# Edits to a minibinder against a DUF2958 domain-containing protein

The target was a DUF2958 domain-containing protein from the Terrabacteria group.

Target sequence: MKPEKRETQHPEPLLDQASRERLPKLYSNEKIGLNALAQVKLFSPSSNWTWYASEASAAMNDGTYKSLNEVDANDPNIQDVIFFGLVNGFELELGYFSLLELEGIGGGLQIPIERDRHFTPTTLHDLQDKHRNERAGGDE

Starting binder sequence: MARRGYVLVFVRVPDDPDDDHFNVRIFAIGDDDGDPPPLDDEQWERALDRADRLIRFLREARRER

Predicted starting complex, target first:
């Protein structure tokens, strides 16, 4: 299903070219685990939800998966982009999530998900520590 | 004003040797003003479709890794 284009819907893309070039394919960081660098931070302005991505692959219409460096961001054969990373939501969890799903937030009265343009690549481990301390009320 | 919230699906992966549980998470997320309303049938079907697509993508991506 393709969303119909609206006059007011020209948001900044969640992934810019630099972000796409920094994200290696899914499973690339398997051997280094939590020492992998999150390259991208996405967040909800209307909630506490934050998504950090350390890996991504483009799922193509022909059933193949490609590095984001191997495809044009506007390639109509891209079905979705799947990330791996850290999600700070109701709980703090590692996992896989969809770019198409995140881009779908913000229609109508919803506030869109945004990319943190000031995010400096940070290891998944350090991000876990940061959020675990905040959740535990470390300085309370 | 209509309540603002959204439904998220993601696949959780264990990060601890003692935690071997894989989970598919489906969340209804409210805004700052309160809990989201319960999902209606249409929202449930869309959430289940998204979960199915994500699982399918992961299975295919793993096969090709």
């Amino acid at each position: 299903m393709k969303p119909e284009k609206r006059e007011t819907q020209h948001p900044e893309p969640l992934l810019d070219q630099a972000s796409r070039e920094r994200l290696p394919k899914l499973y690339s960081n398997e051997k280094i685990g939590l020492n992998a660098l999150a390259q991208v931070k996405l967040f909800s302005p209307s909630s506490n939800w934050t998504w950090y991505a350390s890996e991504a692959s483009a799922a193509m219409n022909d059933g193949t998966y490609k590095s984001l460096n191997e495809v044009d961001a506007n390639d109509p054969n891209i079905q979705d982009v799947i990330f791996f990373g850290l999600v700070n939501g109701f709980e703090l969890e590692l996992g896989y999530f969809s770019l198409l799903e995140l881009e779908g937030i913000g229609g109508g009265l919803q506030i869109p998900i945004e990319r943190d343009r000031h995010f400096t690549p940070t290891t998944l481990h350090d991000l876990q520590d940061k959020h675990r301390n905040e959740r535990a009320g470390g300085d309370e | 004003m209509a309540r603002r919230g959204y439904v998220l699906v993601f696949v959780r992966v264990p990060d601890d040797p003692d935690d071997d549980h894989f989970n598919v998470r489906i969340f209804a997320i409210g805004d700052d003003d309160g809990d989201p309303p319960p999902l209606d049938d249409e929202q449930w079907e869309r959430a289940l479709d998204r979960a199915d697509r994500l699982i399918r993508f992961l299975r295919e991506a793993r096969r090709e890794r």

All structures and outcomes were computed, and none was measured by experiment.

## Design 1: D15E

Predicted binding under D15E was preserved, and the starting binder remained the running best. Like the aspartate, the glutamate in this binder loop lay against target L94, hydrogen-bonded to Q128 and formed a salt bridge with R132. The site apparently accommodated either acid.

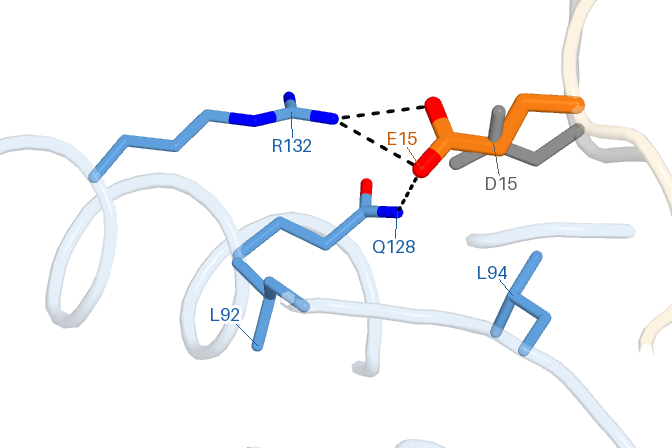
D15E near target L94, Q128 and R132, with the old side chain gray, the new one orange and target residues blue. Each close-up shows one of several predicted models, with close polar atoms joined by dashes; the text counts only contacts that most of the models share.

## Design 2: R4Y and L58F

Our model estimated that R4Y with L58F diminished binding, and both were discarded. Binder loop residue R4 had touched target L109, and helix residue L58 had rested on target Y96. The aromatic rings may have fitted poorly, but no reliable complex emerged to test this.

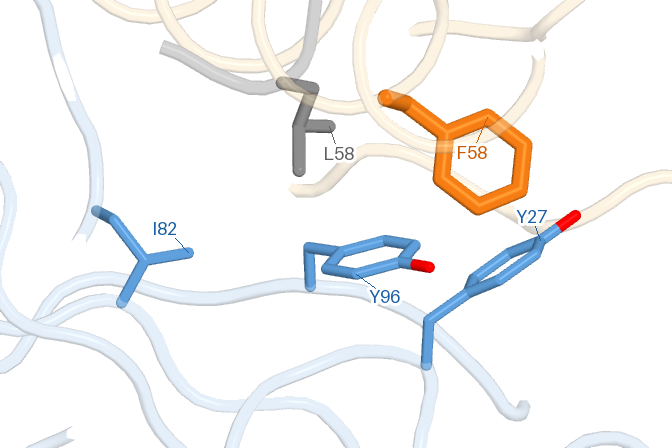
L58F with target Y27, I82 and Y96.

## Design 3: I29K and R53M

I29K and R53M were predicted to make the binder bind no differently and were not kept. On the binder's second strand, lysine retained isoleucine's contact with target W49, plausibly through its aliphatic stem. In the helix, methionine met target D80, whereas arginine had only grazed Q79.

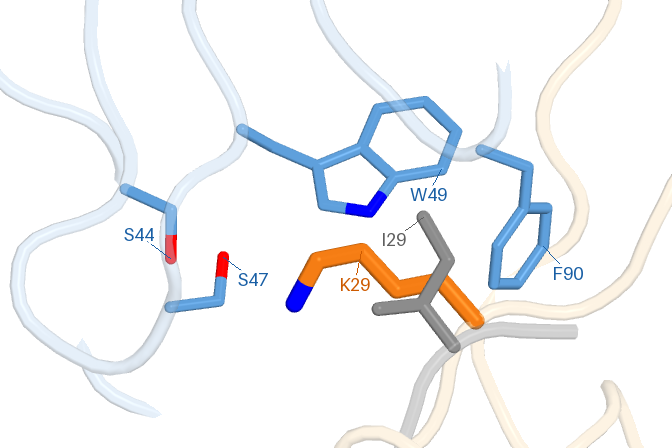
I29K with target S44, S47, W49 and F90.

## Design 4: V9R, F27H, F57N and E64L

When V9R, F27H, F57N and E64L were introduced, the predicted complex was far weaker, and the set was dropped. Binder V9 and E64 had hydrogen-bonded to target E101 and Y65, respectively. Binder F27 had covered target W49 and F90, while F57 had contacted A59, Y65, Q79, D80 and I82. Replacing both phenylalanines with smaller polar residues probably sacrificed packing, although the variant's placement was uncertain.

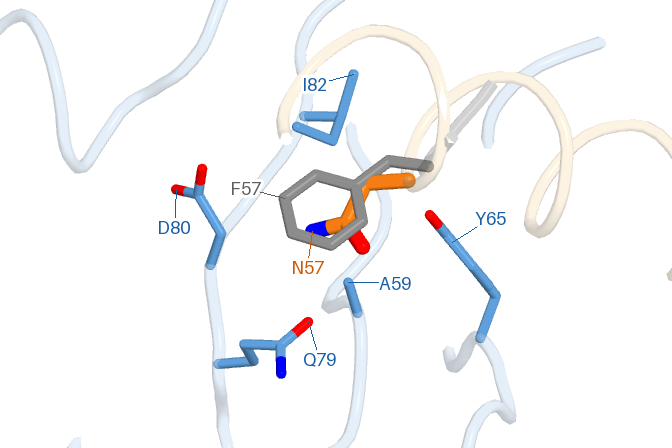
F57N, laid onto the earlier pose, with target A59, Y65 and I82.

## Design 5: L8Q, R12W, R50W and R53L

Relative to the running best, L8Q, R12W, R50W and R53L weakened the predicted association and were rejected. On the binder's first strand, L8 had nestled against target W49, W51, E101 and I105. Binder R12 and R50 had formed salt bridges with target E93 and E101, respectively, while R53 was peripheral. Lost nonpolar packing or charge pairing could have contributed, but no dependable pose was obtained.

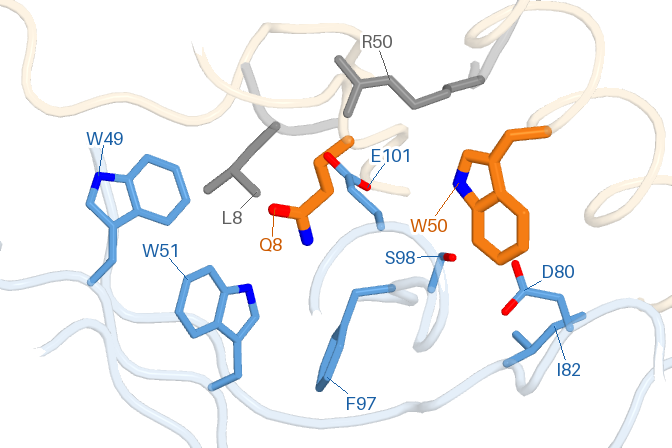
L8Q and R50W with target W49, W51, D80 and E101.

## Design 6: L58R and R62G

Predicted binding under L58R and R62G was impaired, so neither was retained. These binder helix positions had leaned on target Y96 and Y27, respectively, and the variant could not be placed with confidence. Arginine put a charge at a nonpolar contact, while glycine removed a side chain and may have loosened the helix.

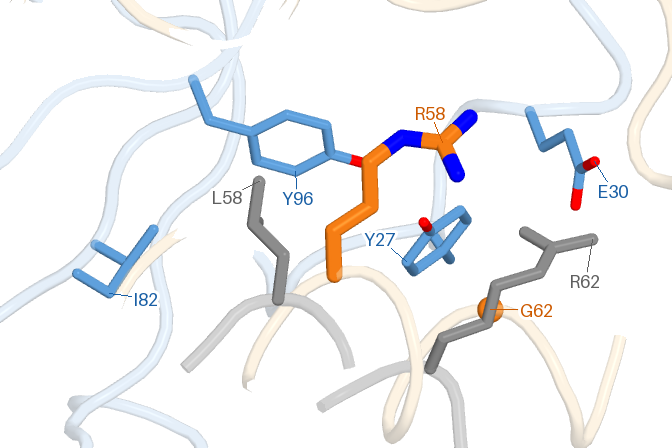
L58R and R62G with target Y27, E30, I82 and Y96.

## Design 7: I29V, D31T, R53H and R65E

Our model estimated that I29V, D31T, R53H and R65E left binding essentially unchanged, and the running best stood. Binder V29 still touched target W49, while positions 31 and 53 stayed marginal. The terminal glutamate lost arginine's contact with target Y27 and its salt bridge to E30. Binder R62 paired with E30 instead, perhaps compensating.

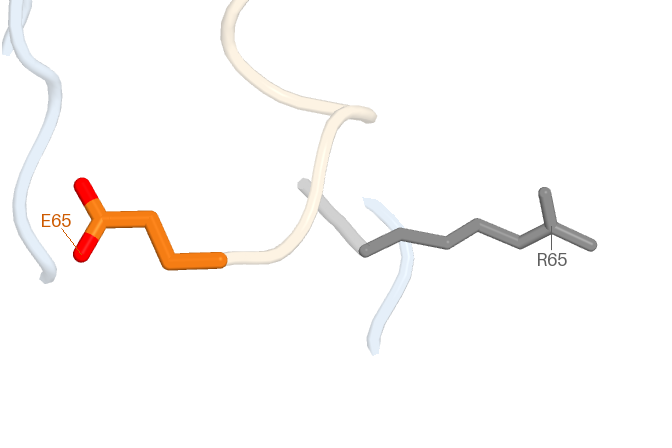
R65E, with the old binder laid onto the new pose and no target residue close enough to draw.

## Design 8: G5P, R12E, D15E and A28S

G5P, R12E, D15E and A28S were predicted to make the binder bind far worse and were discarded. No trustworthy pose was found. Proline, lacking an amide hydrogen, may have disrupted the backbone hydrogen bond from binder G5 to target Q110, and R12E put an acid where target E93 could repel it. D15E alone had been neutral, and binder A28 had only brushed target F90.

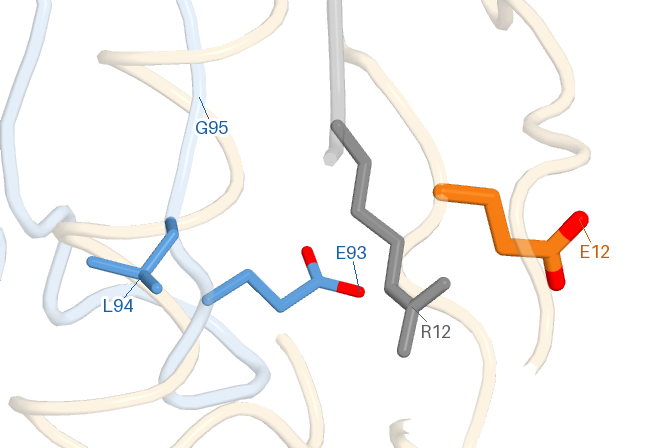
R12E, laid onto the earlier pose, with target E93, L94 and G95.

## Design 9: R12L

When R12L was introduced, the predicted complex was far tighter, and it became the running best. Leucine, on the binder's first strand, gave up the salt bridge to target E93 but still packed against that residue. Binder V13 gained contact with target L94 while losing Y96, and binder I29 reached W51. A compact nonpolar side chain may have seated the strand better, since exposed salt bridges often contribute little once the cost of shedding water is paid.

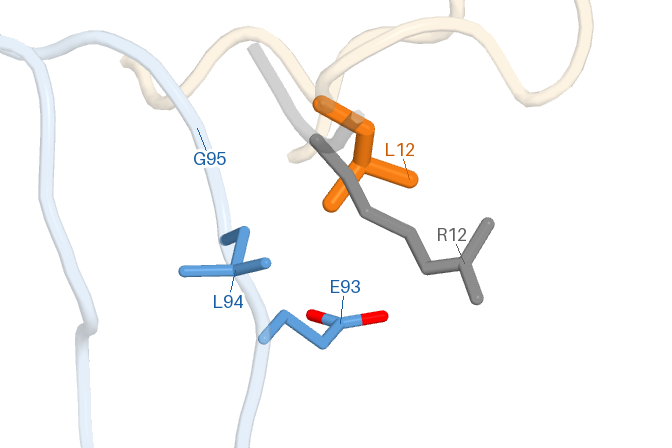
R12L with target E93, L94 and G95.

## Design 10: Y6H and P36R

Relative to the running best, Y6H and P36R strengthened the predicted association, and both were carried forward. Histidine on the first strand kept tyrosine's contacts with target G104 and I105, lost Q110 and hydrogen-bonded to the E101 backbone. In a binder loop, arginine reached target F90, whereas proline had made no lasting contact. Either addition could have helped, as guanidinium groups can stack on aromatic rings and histidine is a versatile hydrogen-bond partner.

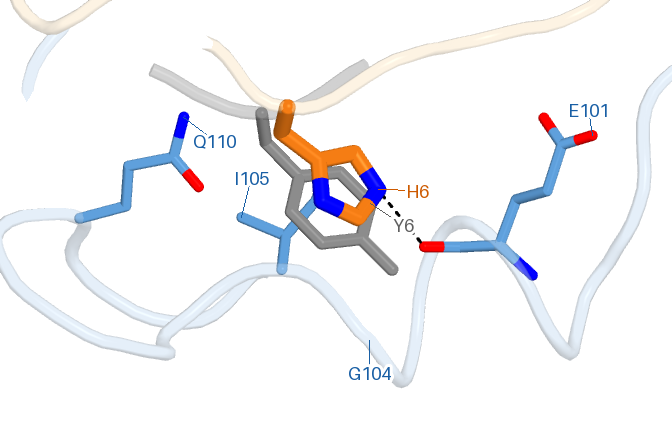
Y6H with target E101, G104, I105 and Q110.

## Design 11: A61G

Predicted binding under A61G was severely impaired, and alanine was retained. This binder helix residue had packed against target Y27 and Y65, whereas glycine made only a backbone hydrogen bond to Y65. Removing the methyl group probably left a gap beside the rings and may also have destabilized the helix.

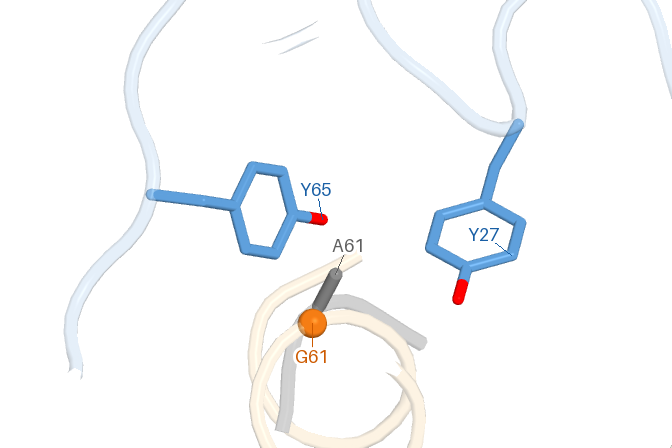
A61G with target Y27 and Y65.

## Design 12: V13P, F27Y, D31S and L54M

Our model estimated that V13P, F27Y, D31S and L54M boosted binding, and this design became the running best. Just past the first strand, proline met target Y96, giving up valine's contacts with F84 and L94 and its backbone hydrogen bond. Binder Y27 kept the ring contacts with target W49 and F90 and added a hydrogen bond to E93. In the helix, the longer methionine reached target Y96 and F97 as well as I82, while binder S31 made no persistent contact. The added hydroxyl and wider packing were plausible contributors, but no edit was tested alone.

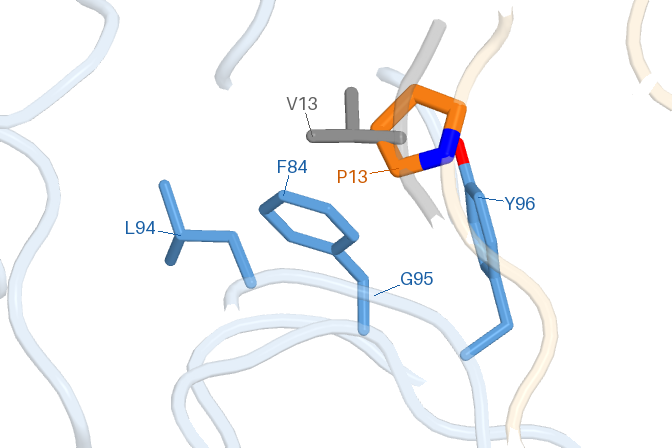
V13P with target F84, L94, G95 and Y96.

## Design 13: F22D and Y27F

F22D and Y27F were predicted to make the binder bind far worse and were rejected. Binder loop residue F22 had rested on target Y96, a contact that aspartate did not sustain. Binder F27 still covered target W49 and F90 but lacked the hydroxyl that bonded to E93. Either loss could have mattered.

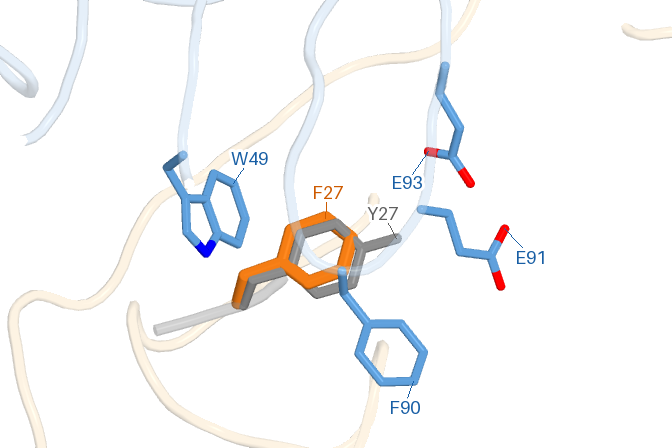
Y27F with target W49, F90, E91 and E93.

## Design 14: A2R, L8Q, G30S and D32A

When A2R, L8Q, G30S and D32A were introduced, the predicted complex was far weaker, and none was kept. Binder positions 2, 30 and 32 had little or no target contact before or after. Glutamine kept leucine's contact with target W49, lost E101, and touched and hydrogen-bonded to W51. As in design 5, a polar amide may have suited this aromatic site poorly, although L8Q was never isolated.

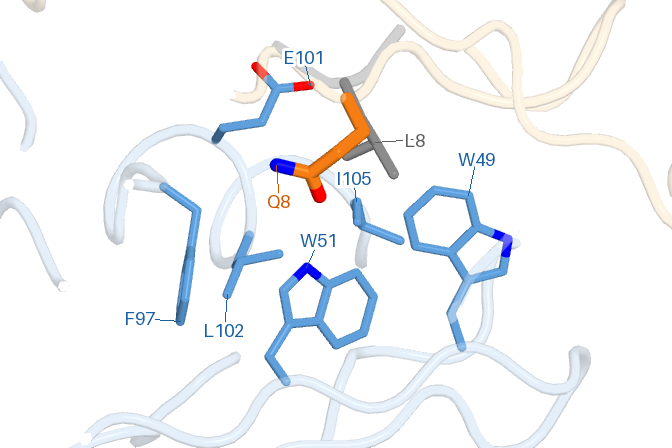
L8Q with target W49, W51, E101 and I105.

## Design 15: R3D

Relative to the running best, R3D weakened the predicted association and was dropped. Near the binder's N-terminus, arginine had lain against target L109, which aspartate scarcely reached. Binder D35 and R36 also lost packing with target W49 and F90, respectively. Arginine's long stem probably suited the leucine better than a short acid did.

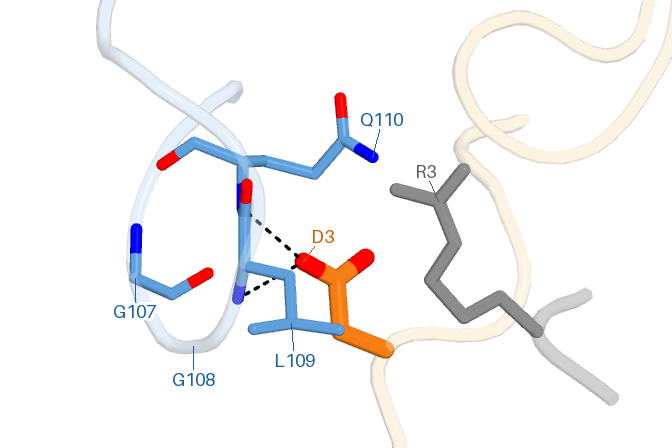
R3D, with the old binder laid onto the new pose, near target L109 and Q110.

## Design 16: A61V

Predicted binding under A61V was preserved, and the running best kept alanine. Valine maintained the contacts with target Y27 and Y65 and added L26, but binder F57 lost target S57 and binder L58 lost its backbone hydrogen bond to target Y27. Together with A61G, this suggested that the position needed a side chain but gained little from extra bulk.

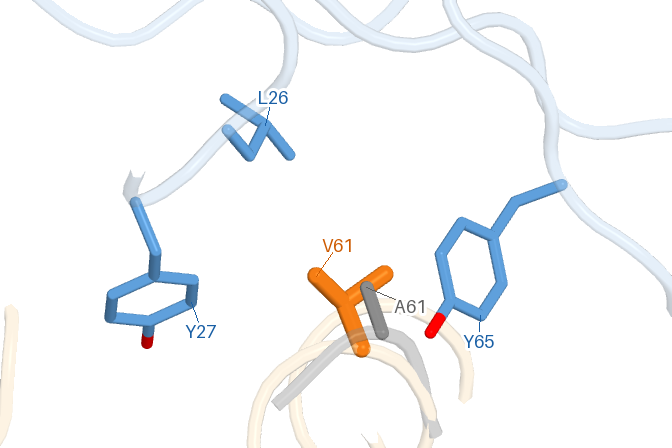
A61V with target L26, Y27 and Y65.

## Design 17: P13F and R25Y

Our model estimated that P13F with R25Y greatly diminished binding, and both were discarded. Phenylalanine lay along target E93, L94 and G95 instead of on Y96. On the second strand, tyrosine lost arginine's salt bridge to target E93 and made no stable contact, and binder Y27 lost its hydrogen bond to E93. The new packing apparently did not offset these polar losses.

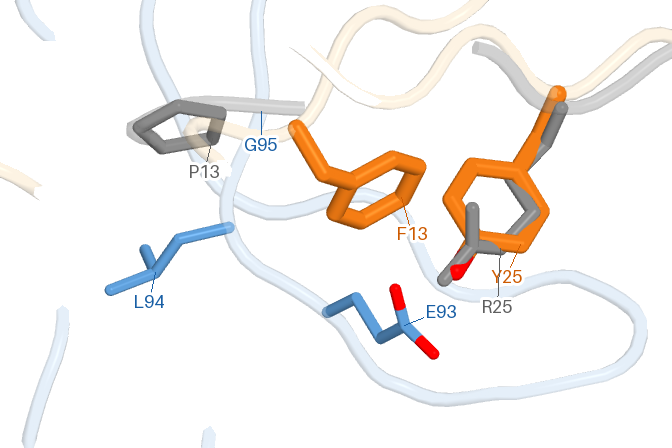
P13F and R25Y, with the old binder laid onto the new pose, near target E93, L94 and G95.

## Design 18: P13I, A28L, D35S and R65G

P13I, A28L, D35S and R65G were predicted to make the binder bind worse and were not kept. Isoleucine touched target F84 instead of Y96, and binder position 28 remained marginal. Serine lost the loop aspartate's hydrogen bond to target W49 and its packing on W49 and F90. Glycine lost the contacts with target Y27 and E30, but a similar loss had been tolerated in design 7, so the loop edits seemed the likelier causes.

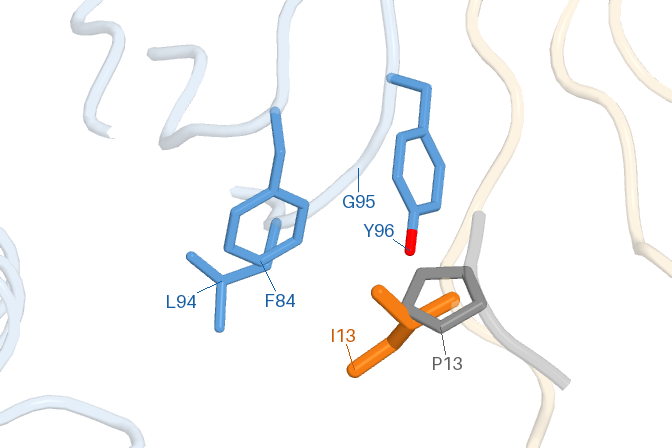
P13I with target F84, L94, G95 and Y96.

## Final binder and target preferences

Design 12 was the overall best, carrying Y6H, R12L, V13P, F27Y, D31S, P36R and L54M. It was predicted to bind far better than the starting binder, with a confidently modelled interface.

Final binder sequence: MARRGHVLVFVLPPDDPDDDHFNVRIYAIGSDDGDRPPLDDEQWERALDRADRMIRFLREARRER

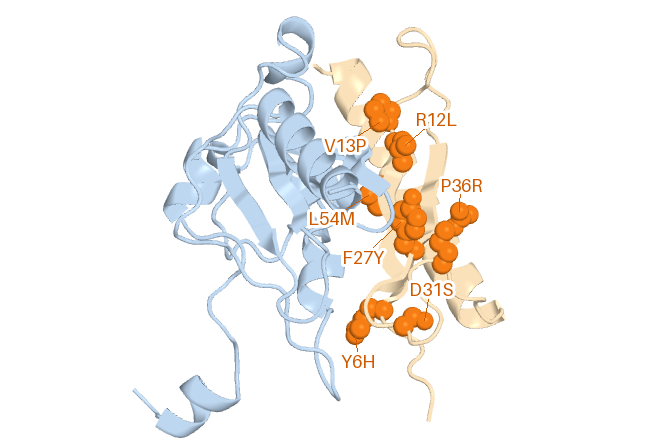
The final complex, with the target pale blue, the binder pale orange and side chains differing from the start as orange spheres.

The predictions favored a binder strand paired with the target's through a backbone bond from V11 to target Y96, with binder F10 spread across target V87 and E93 to F97. Beside target E93, they favored leucine at binder position 12, the clearest single gain, with R25 and Y27 supplying the polar partners.

Target aromatic residues anchored much of the remaining interface. Target W49 and F90 were covered by binder L8, Y27, D35 and R36, and target Y96 by binder P13, F22, M54 and L58. In the helix, the predictions favored aromatic F57 against target Y65 and I82, a small nonpolar residue at position 61, and R50 paired with target D80 and E101. At the N-terminus, they favored long-stemmed R3 against target L109.

The clearest edits to avoid were glycine at binder position 61 and aspartate at position 3. Polar replacements for binder L8, F22, F57 or L58, an acid at position 12 and loss of R25 were also disfavored, though only in combination with other edits. Binder positions 15, 29, 31 and 53 tolerated change.